# Mutations in a nanobody against a DUF559 domain-containing protein

The target is a DUF559 domain-containing protein from Alphaproteobacteria.

Target sequence: MVEKRLTGTARKLRGDPTEAEKMLWTRLRAGQIDGFKFVRQFPIGAHVADFACRGARLVIELDGGQHASSDSDAPRTALIEAHGYRVIRFWNHDVLANMDGVLESIRAELMLARNRGPLLP

Starting nanobody, numbered sequentially along the chain: EVQLVESGGGLVQPGGSLTLSCAASGFTFSEEIMAWYRQAPGKKRELVAGINPGDSTKYMDSVKGRFTISRDNAKNSVYLQMNSLRAEDTAVYYCATVEREYHMVKMVWGQGTLVTVSS

Predicted complex (target, then binder):
């Protein structure tokens, strides 16, 4: 039921990706970051994640809003986390202006996620 | 506000050792990934070592077996033990973490500590 609405939205987003999404994808694709494979526009329940790495259980989301409220993002994050994924987000302007910093944050998350092991003590 | 203060840098001969320390404040230290980066003159900052909340570690290839990252959650401190130092290890070393506003992330750095490996 919920997926029907997002299937149409996913098609639309694939047709008109933002500049920041295009720029980040050129750096994530083809296993360029330590061999980790990313996909874009990845369906997770009722939502479409901008990027996902299934092997590391990591979702990356880009945001154009200056002050995205935690309230507006909380249901989306909770759904993604319920599917076993960690969510990290970057501002579009950081991708555009500080790609190196964004990529190092992603690399750190990927490397440490690979070594994290079970979340239980 | 996240604050990271590095110390322990200095001049050392090739083959020598140093221990870098980083005192952290302004966030829940035990829940965050901590890392050491370095930047040599004219080069980009690069990840040297990282350690997650579960104490799993990762190292760049050129320092494996020579450097050891560790953390002490009681002291909100992260350390880098550097052994068998080489001239190419000369750099400013930065303690780093990922600052979060909910799930918005960015890297934050200390002011750095200079390590010089020279005869």
């Amino acid at each position: 039921m919920v997926e029907k609405r997002l299937t149409g939205t996913a098609r639309k987003l694939r047709g008109d990706p933002t500049e920041a999404e295009k720029m980040l994808w050129t750096r994530l694709r083809a296993g360029q970051i330590d061999g980790f494979k990313f996909v874009r526009q990845f369906p997770i329940g009722a939502h479409v994640a901008d990027f996902a790495c299934r092997g590391a259980r990591l979702v990356i989301e880009l945001d154009g809003g200056q002050h995205a409220s935690s309230d507006s993002d909380a249901p989306r994050t909770a759904l993604i986390e319920a599917h076993g994924y960690r969510v990290i987000r970057f501002w579009n302007h950081d991708v555009l202006a500080n790609m190196d910093g964004v990529l190092e944050s992603i690399r750190a998350e990927l490397m440490l996620a690979r070594n994290r092991g079970p979340l239980l003590p | 506000e996240v604050q990271l203060v590095e110390s322990g840098g200095g001049l050392v001969q090739p083959g020598g050792s140093l221990t870098l320390s980083c005192a952290a404040s302004g966030f829940t230290f035990s829940e965050e990934i901590m890392a050491w980066y370095r930047q040599a003159p004219g080069k980009k900052r690069e990840l040297v070592a990282g350690i997650n909340p579960g104490d799993s570690t990762k190292y760049m290839d050129s320092v494996k077996g020579r450097f050891t990252i560790s953390r002490d959650n009681a002291k909100n401190s992260v350390y880098l033990q550097m052994n068998s130092l080489r001239a190419e290890d000369t750099a400013v070393y930065y303690c780093a973490t990922v600052e979060r506003e909910y799930h918005m992330v960015k890297m934050v750095w200390g002011q750095g500590t200079l390590v010089t490996v020279s005869s």

All structures and binding outcomes here are computed, and none is measured.

Variant 1. The mutation p.Asn52Gly, in CDR2, makes the starting design less likely to bind, by the model. Binder Asn52 hydrogen-bonds to the backbone of target Leu112, whereas glycine holds no lasting contact. The binder shifts, bringing its Pro53 against target Leu112 and its Lys58 into a salt bridge with target Asp34, but these gains apparently do not compensate.

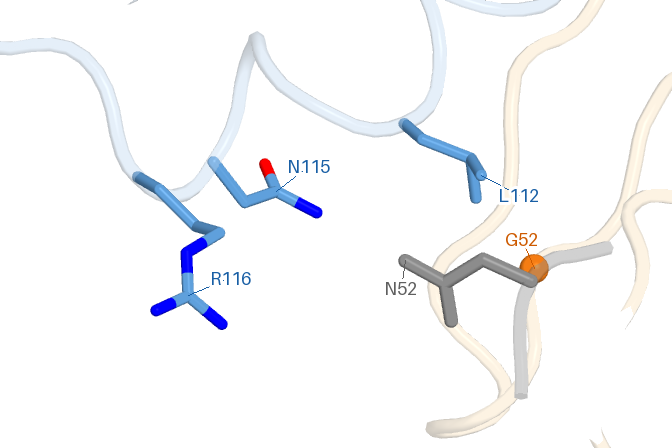
Close-up of p.Asn52Gly, with the old residue in gray, the new one in orange and target Leu112, Asn115 and Arg116 in blue. These views use one predicted model apiece and draw its polar contacts as dashes; the discussion ignores those that don't recur across predictions.

Variant 2. With p.Arg100Gln in CDR3, predicted binding is far less likely. Binder Arg100 forms a salt bridge with target Glu109, despite the like charge of target Arg86 nearby. Neutral glutamine cannot supply that pairing, which may be why the model finds no reliable placement for the binder.

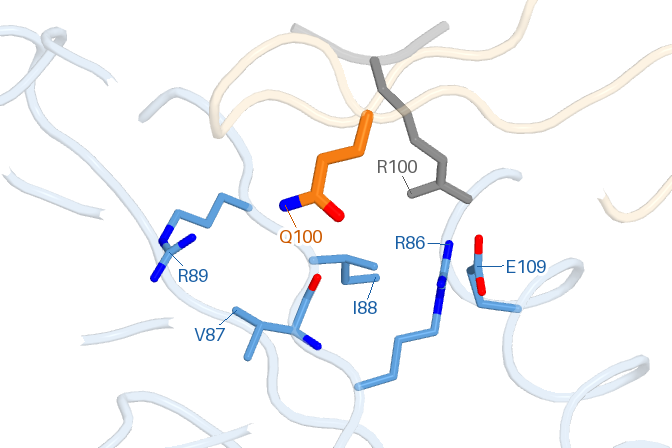
The p.Arg100Gln site with target Arg86, Ile88 and Glu109.

Variant 3. The model rates p.Gly50Pro, in CDR2, less likely to bind. Binder Gly50 only grazes target Leu112, while proline rests against target Met111. The binder moves, and its Tyr102 meets target Ser69. The rigid proline ring may force a poorer overall fit despite the added contacts.

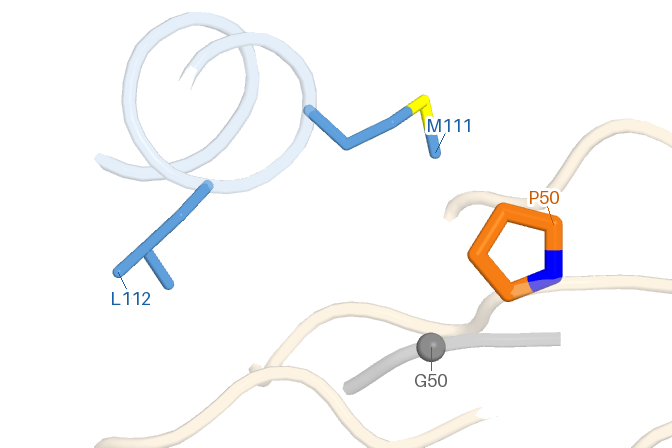
The p.Gly50Pro site with target Met111 and Leu112.

Variant 4. A binder carrying p.Lys58Leu, in CDR2, is about as likely to bind as the start, by the model. Leucine keeps lysine's packing against target Met111 and removes a positive charge close to target Arg114. Relieving that repulsion brings no evident benefit, and the mutation is not kept.

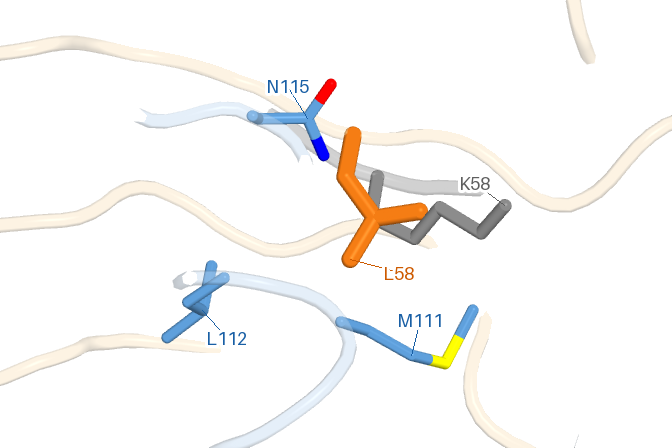
The p.Lys58Leu site with target Met111, Leu112 and Asn115.

Variant 5. The mutation p.Arg100Tyr leaves the design far less likely to bind in the model. No dependable complex emerges once the arginine that pairs with target Glu109 is gone. A large aromatic residue fails as glutamine does, suggesting that this position needs positive charge with long reach.

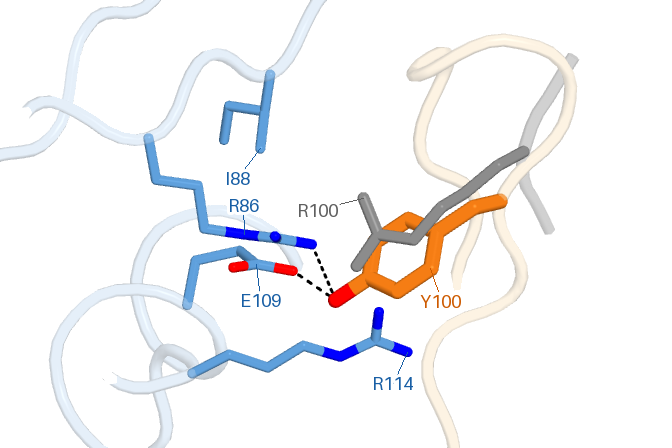
The p.Arg100Tyr site with target Arg86, Ile88 and Glu109.

Variant 6. With p.Met104Phe in CDR3, the binder is more likely to bind, by the model, and becomes the best design so far. Phenylalanine lies against the same target residues as methionine: Asp63, Arg89, Phe90 and Trp91. A flat, rigid ring probably fits this partly aromatic strand surface better than a flexible chain.

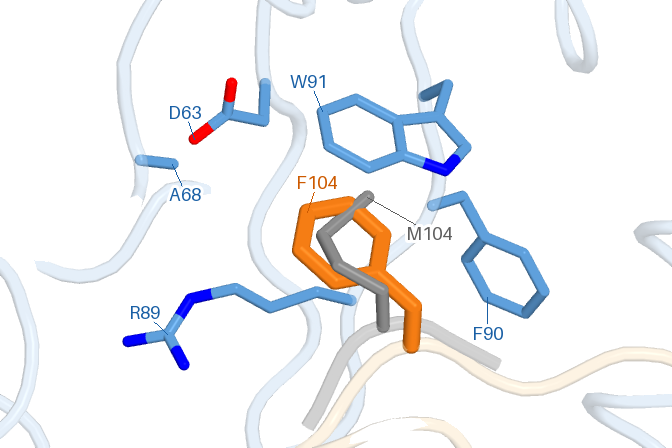
The p.Met104Phe site with target Asp63, Arg89, Phe90 and Trp91.

Variant 7. Against this new reference, p.Phe104Ser makes predicted binding far less likely. Serine is too small to cover the target surface around Arg89, Phe90 and Trp91 as the ring does, a plausible reason why the binder's placement becomes uncertain.

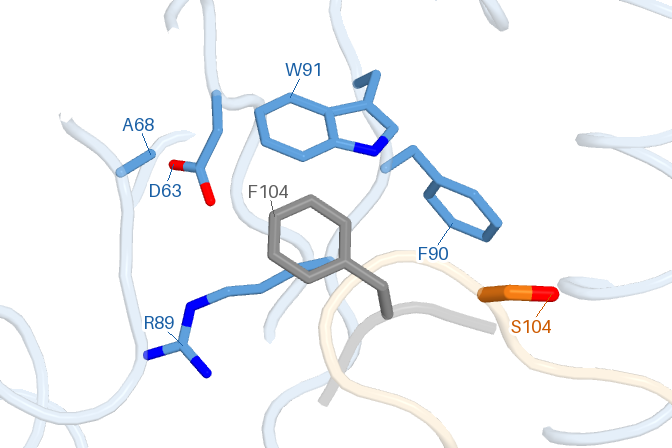
The p.Phe104Ser site with target Asp63, Arg89, Phe90 and Trp91.

Variant 8. The CDR3 mutation p.Glu101Ser leaves the modelled likelihood of binding about the same and is not carried forward. Neither side chain makes a persistent contact with the target. Binder Tyr102 loses its packing against target Ser70, apparently at little cost.

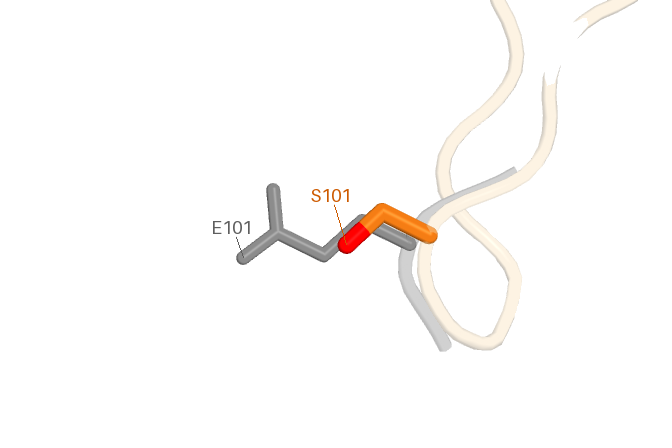
The p.Glu101Ser site, with no target residue near enough to be drawn.

Variant 9. By the model, p.Lys58Ile makes binding neither more nor less likely, so lysine stays. In the best design so far, binder Lys58 forms a salt bridge with target Asp34 and leans on target Met111. Isoleucine retains only the Met111 contact. Together with the leucine result, this suggests that the charge is dispensable here.

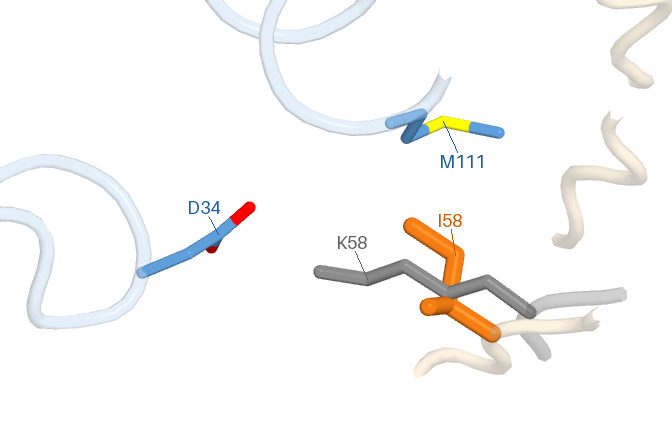
The p.Lys58Ile site with target Asp34 and Met111.

Variant 10. The model finds p.Phe104Glu far less likely to bind and cannot settle on a bound arrangement. Glutamate removes the ring that lies against target Phe90 and Trp91, and it would put a negative charge beside target Asp63. Both effects may contribute.

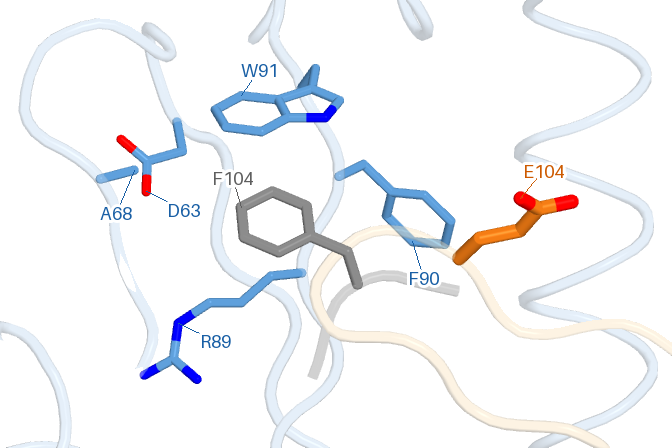
The p.Phe104Glu site with target Asp63, Arg89, Phe90 and Trp91.

Variant 11. With p.Val105Tyr in CDR3, binding is predicted to be far less likely. Binder Val105 sits against target Ile88 and Phe90, and its backbone hydrogen-bonds to that of target Arg89. Compact, beta-branched valine suits such strand pairing. Tyrosine yields no trustworthy complex, perhaps because its bulk holds the backbones apart.

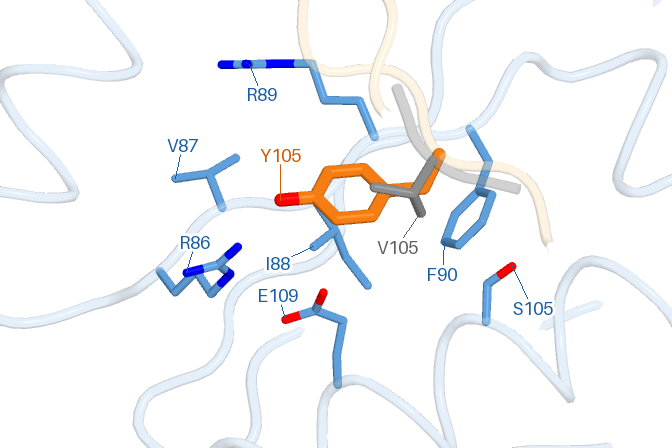
The p.Val105Tyr site with target Ile88, Arg89, Phe90, Ser105 and Glu109.

Variant 12. The CDR2 mutation p.Pro53Tyr makes the design far less likely to bind, by the model. Proline brushes target Leu112, and tyrosine has an equally faint contact with target Arg86. These contacts do not explain so large a drop, though proline may help to hold the loop's shape.

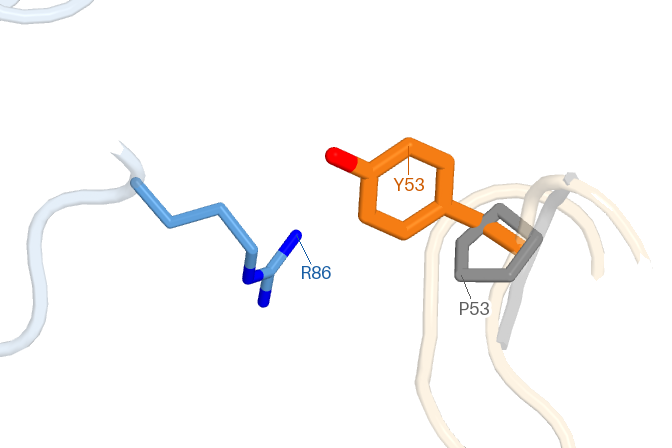
The p.Pro53Tyr site with target Arg86, the old binder laid onto the new pose.

Variant 13. A binder with p.Phe104Ala is far less likely to bind in the model, which gives it no well-defined position. Alanine amounts to deleting the ring that covers target Asp63, Arg89, Phe90 and Trp91. Since it adds no polar group, lost packing is the likely cause, as it may be for serine.

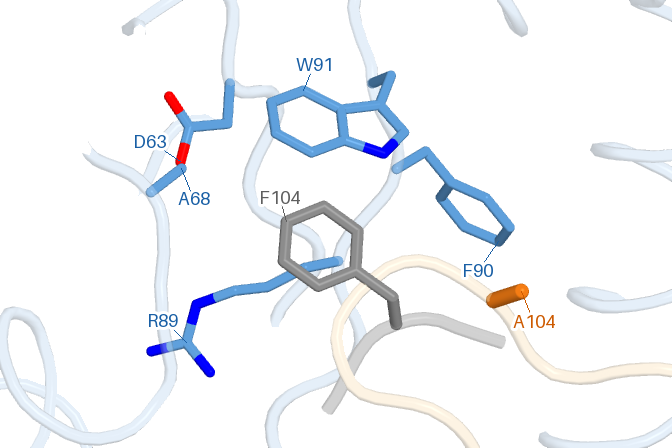
The p.Phe104Ala site with target Asp63, Arg89, Phe90 and Trp91.

Variant 14. By the model, p.Asn52Gln makes binding far less likely. In the best design so far, binder Asn52 only skims target Met111, Leu112 and Asn115. Glutamine gains a hydrogen bond to the backbone of target Met111, but binder Met107 loses its packing against target Ser105. The longer side chain may disturb how the binder sits along this helix.

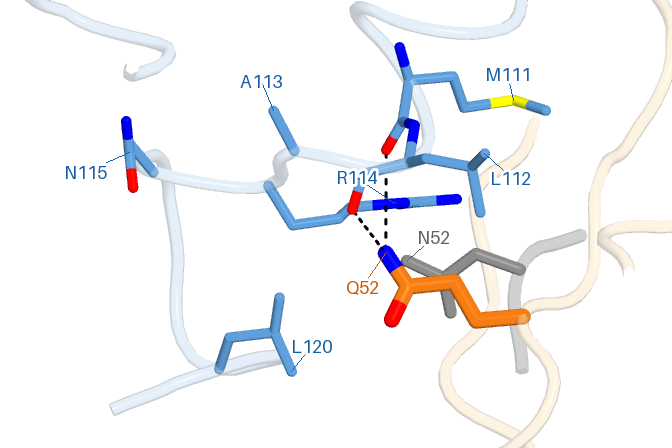
The p.Asn52Gln site with target Met111, Leu112 and Asn115.

Variant 15. The mutation p.Phe104Gln gives a design that the model judges less likely to bind. Glutamine preserves the packing against target Arg89, Phe90 and Trp91, and adds hydrogen bonds to target Asp63 and to both the side chain and backbone of Trp91. These may explain the milder loss than with serine, alanine or glutamate, but they seem not to replace a ring.

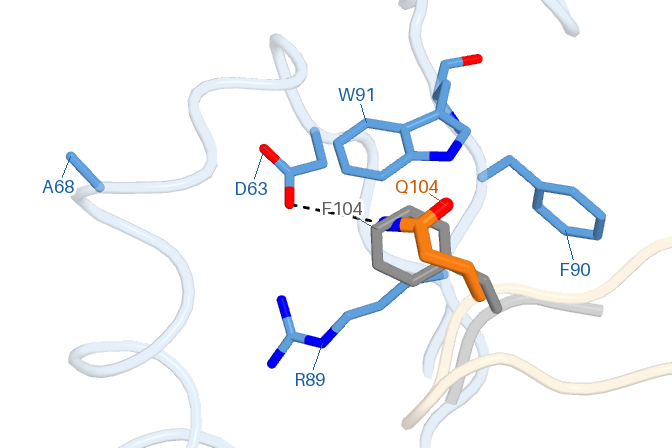
The p.Phe104Gln site with target Asp63, Arg89, Phe90 and Trp91.

Variant 16. The mutation p.Phe104His gives a design that is more likely to bind, by the model, and it becomes the best design so far. Histidine keeps a flat ring against target Arg89, Phe90 and Trp91, and it hydrogen-bonds to target Asp63, which phenylalanine can only rest against. It appears to satisfy both the aromatic and the polar parts of this patch.

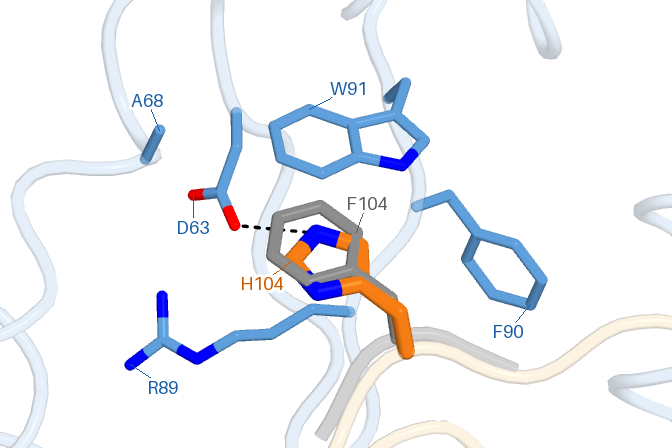
The p.Phe104His site with target Asp63, Arg89, Phe90 and Trp91.

Variant 17. Added to the His104 design, p.Met107Asp in CDR3 makes predicted binding far less likely. Binder Met107 lies along target Glu104 and Ser105, with a hydrogen bond from its backbone to Ser105. With aspartate, the model cannot place the binder reliably. The short acidic side chain probably loses packing and is repelled by target Glu104.

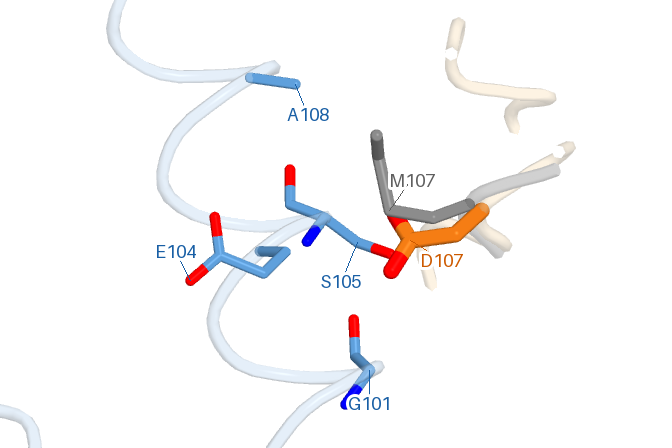
The p.Met107Asp variant laid onto the earlier design's pose, with target Gly101, Glu104, Ser105 and Ala108.

Variant 18. With p.Ile33Val in CDR1, the His104 design is more likely to bind, by the model, and the mutation is kept. Valine meets the same hydrophobic helix face as isoleucine, formed by target Ala108, Met111 and Leu112. The unchanged contacts do not explain the gain, although a slightly smaller side chain may fit more easily.

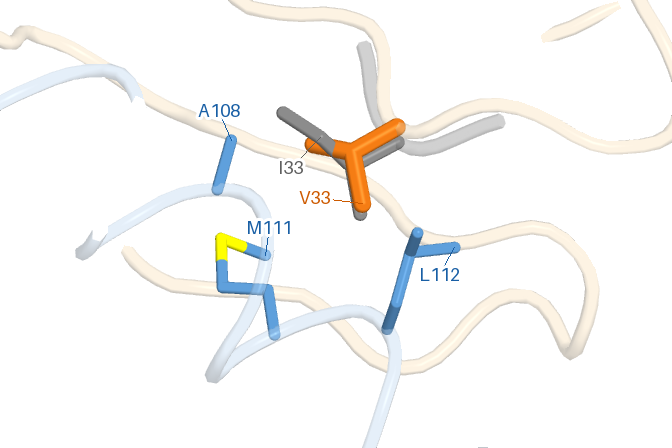
The p.Ile33Val site with target Ala108, Met111 and Leu112.

The best design overall is variant 18, which differs from the start by p.Ile33Val and p.Met104His. By the model it is far more likely to bind than the start, and its interface is predicted with confidence.

Final sequence: EVQLVESGGGLVQPGGSLTLSCAASGFTFSEEVMAWYRQAPGKKRELVAGINPGDSTKYMDSVKGRFTISRDNAKNSVYLQMNSLRAEDTAVYYCATVEREYHHVKMVWGQGTLVTVSS

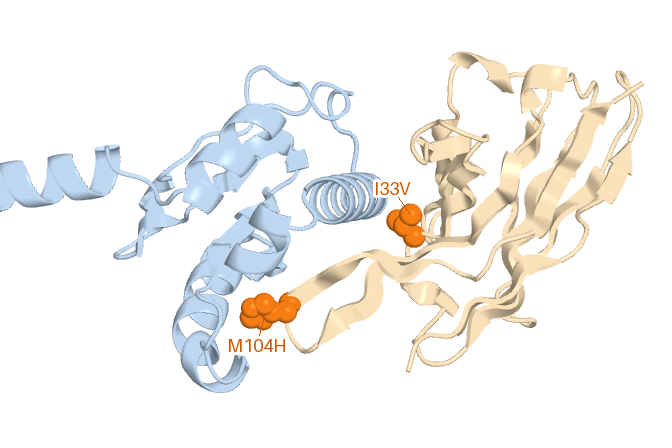
The whole final complex, with the target in pale blue, the binder in pale orange and the side chains that differ from the start as orange spheres.

The predictions favor a binder whose CDR3 pairs with the target strand around Arg89, through the backbones of binder His103 and Val105. Binder His103 also hydrogen-bonds to target Glu81, though no variant tests it. Between them, position 104 does best with a ring that can hydrogen-bond to target Asp63, and position 105 suits a compact hydrophobic residue. Along the target helix, the favored binder residues are Arg100 for target Glu109, Met107 against target Glu104 and Ser105, and Val33 against target Ala108, Met111 and Leu112. Framework Tyr37 and Lys44, also untested, meet target Glu104 and Asp100, respectively.

In CDR2, the predictions favor keeping Gly50, Asn52 and Pro53, even where their contacts are light, while binder positions 58 and 101 tolerate the substitutions tried. They argue against small or acidic residues at binder position 104, loss of the positive charge at 100, a bulky ring at 105 and an acid at 107.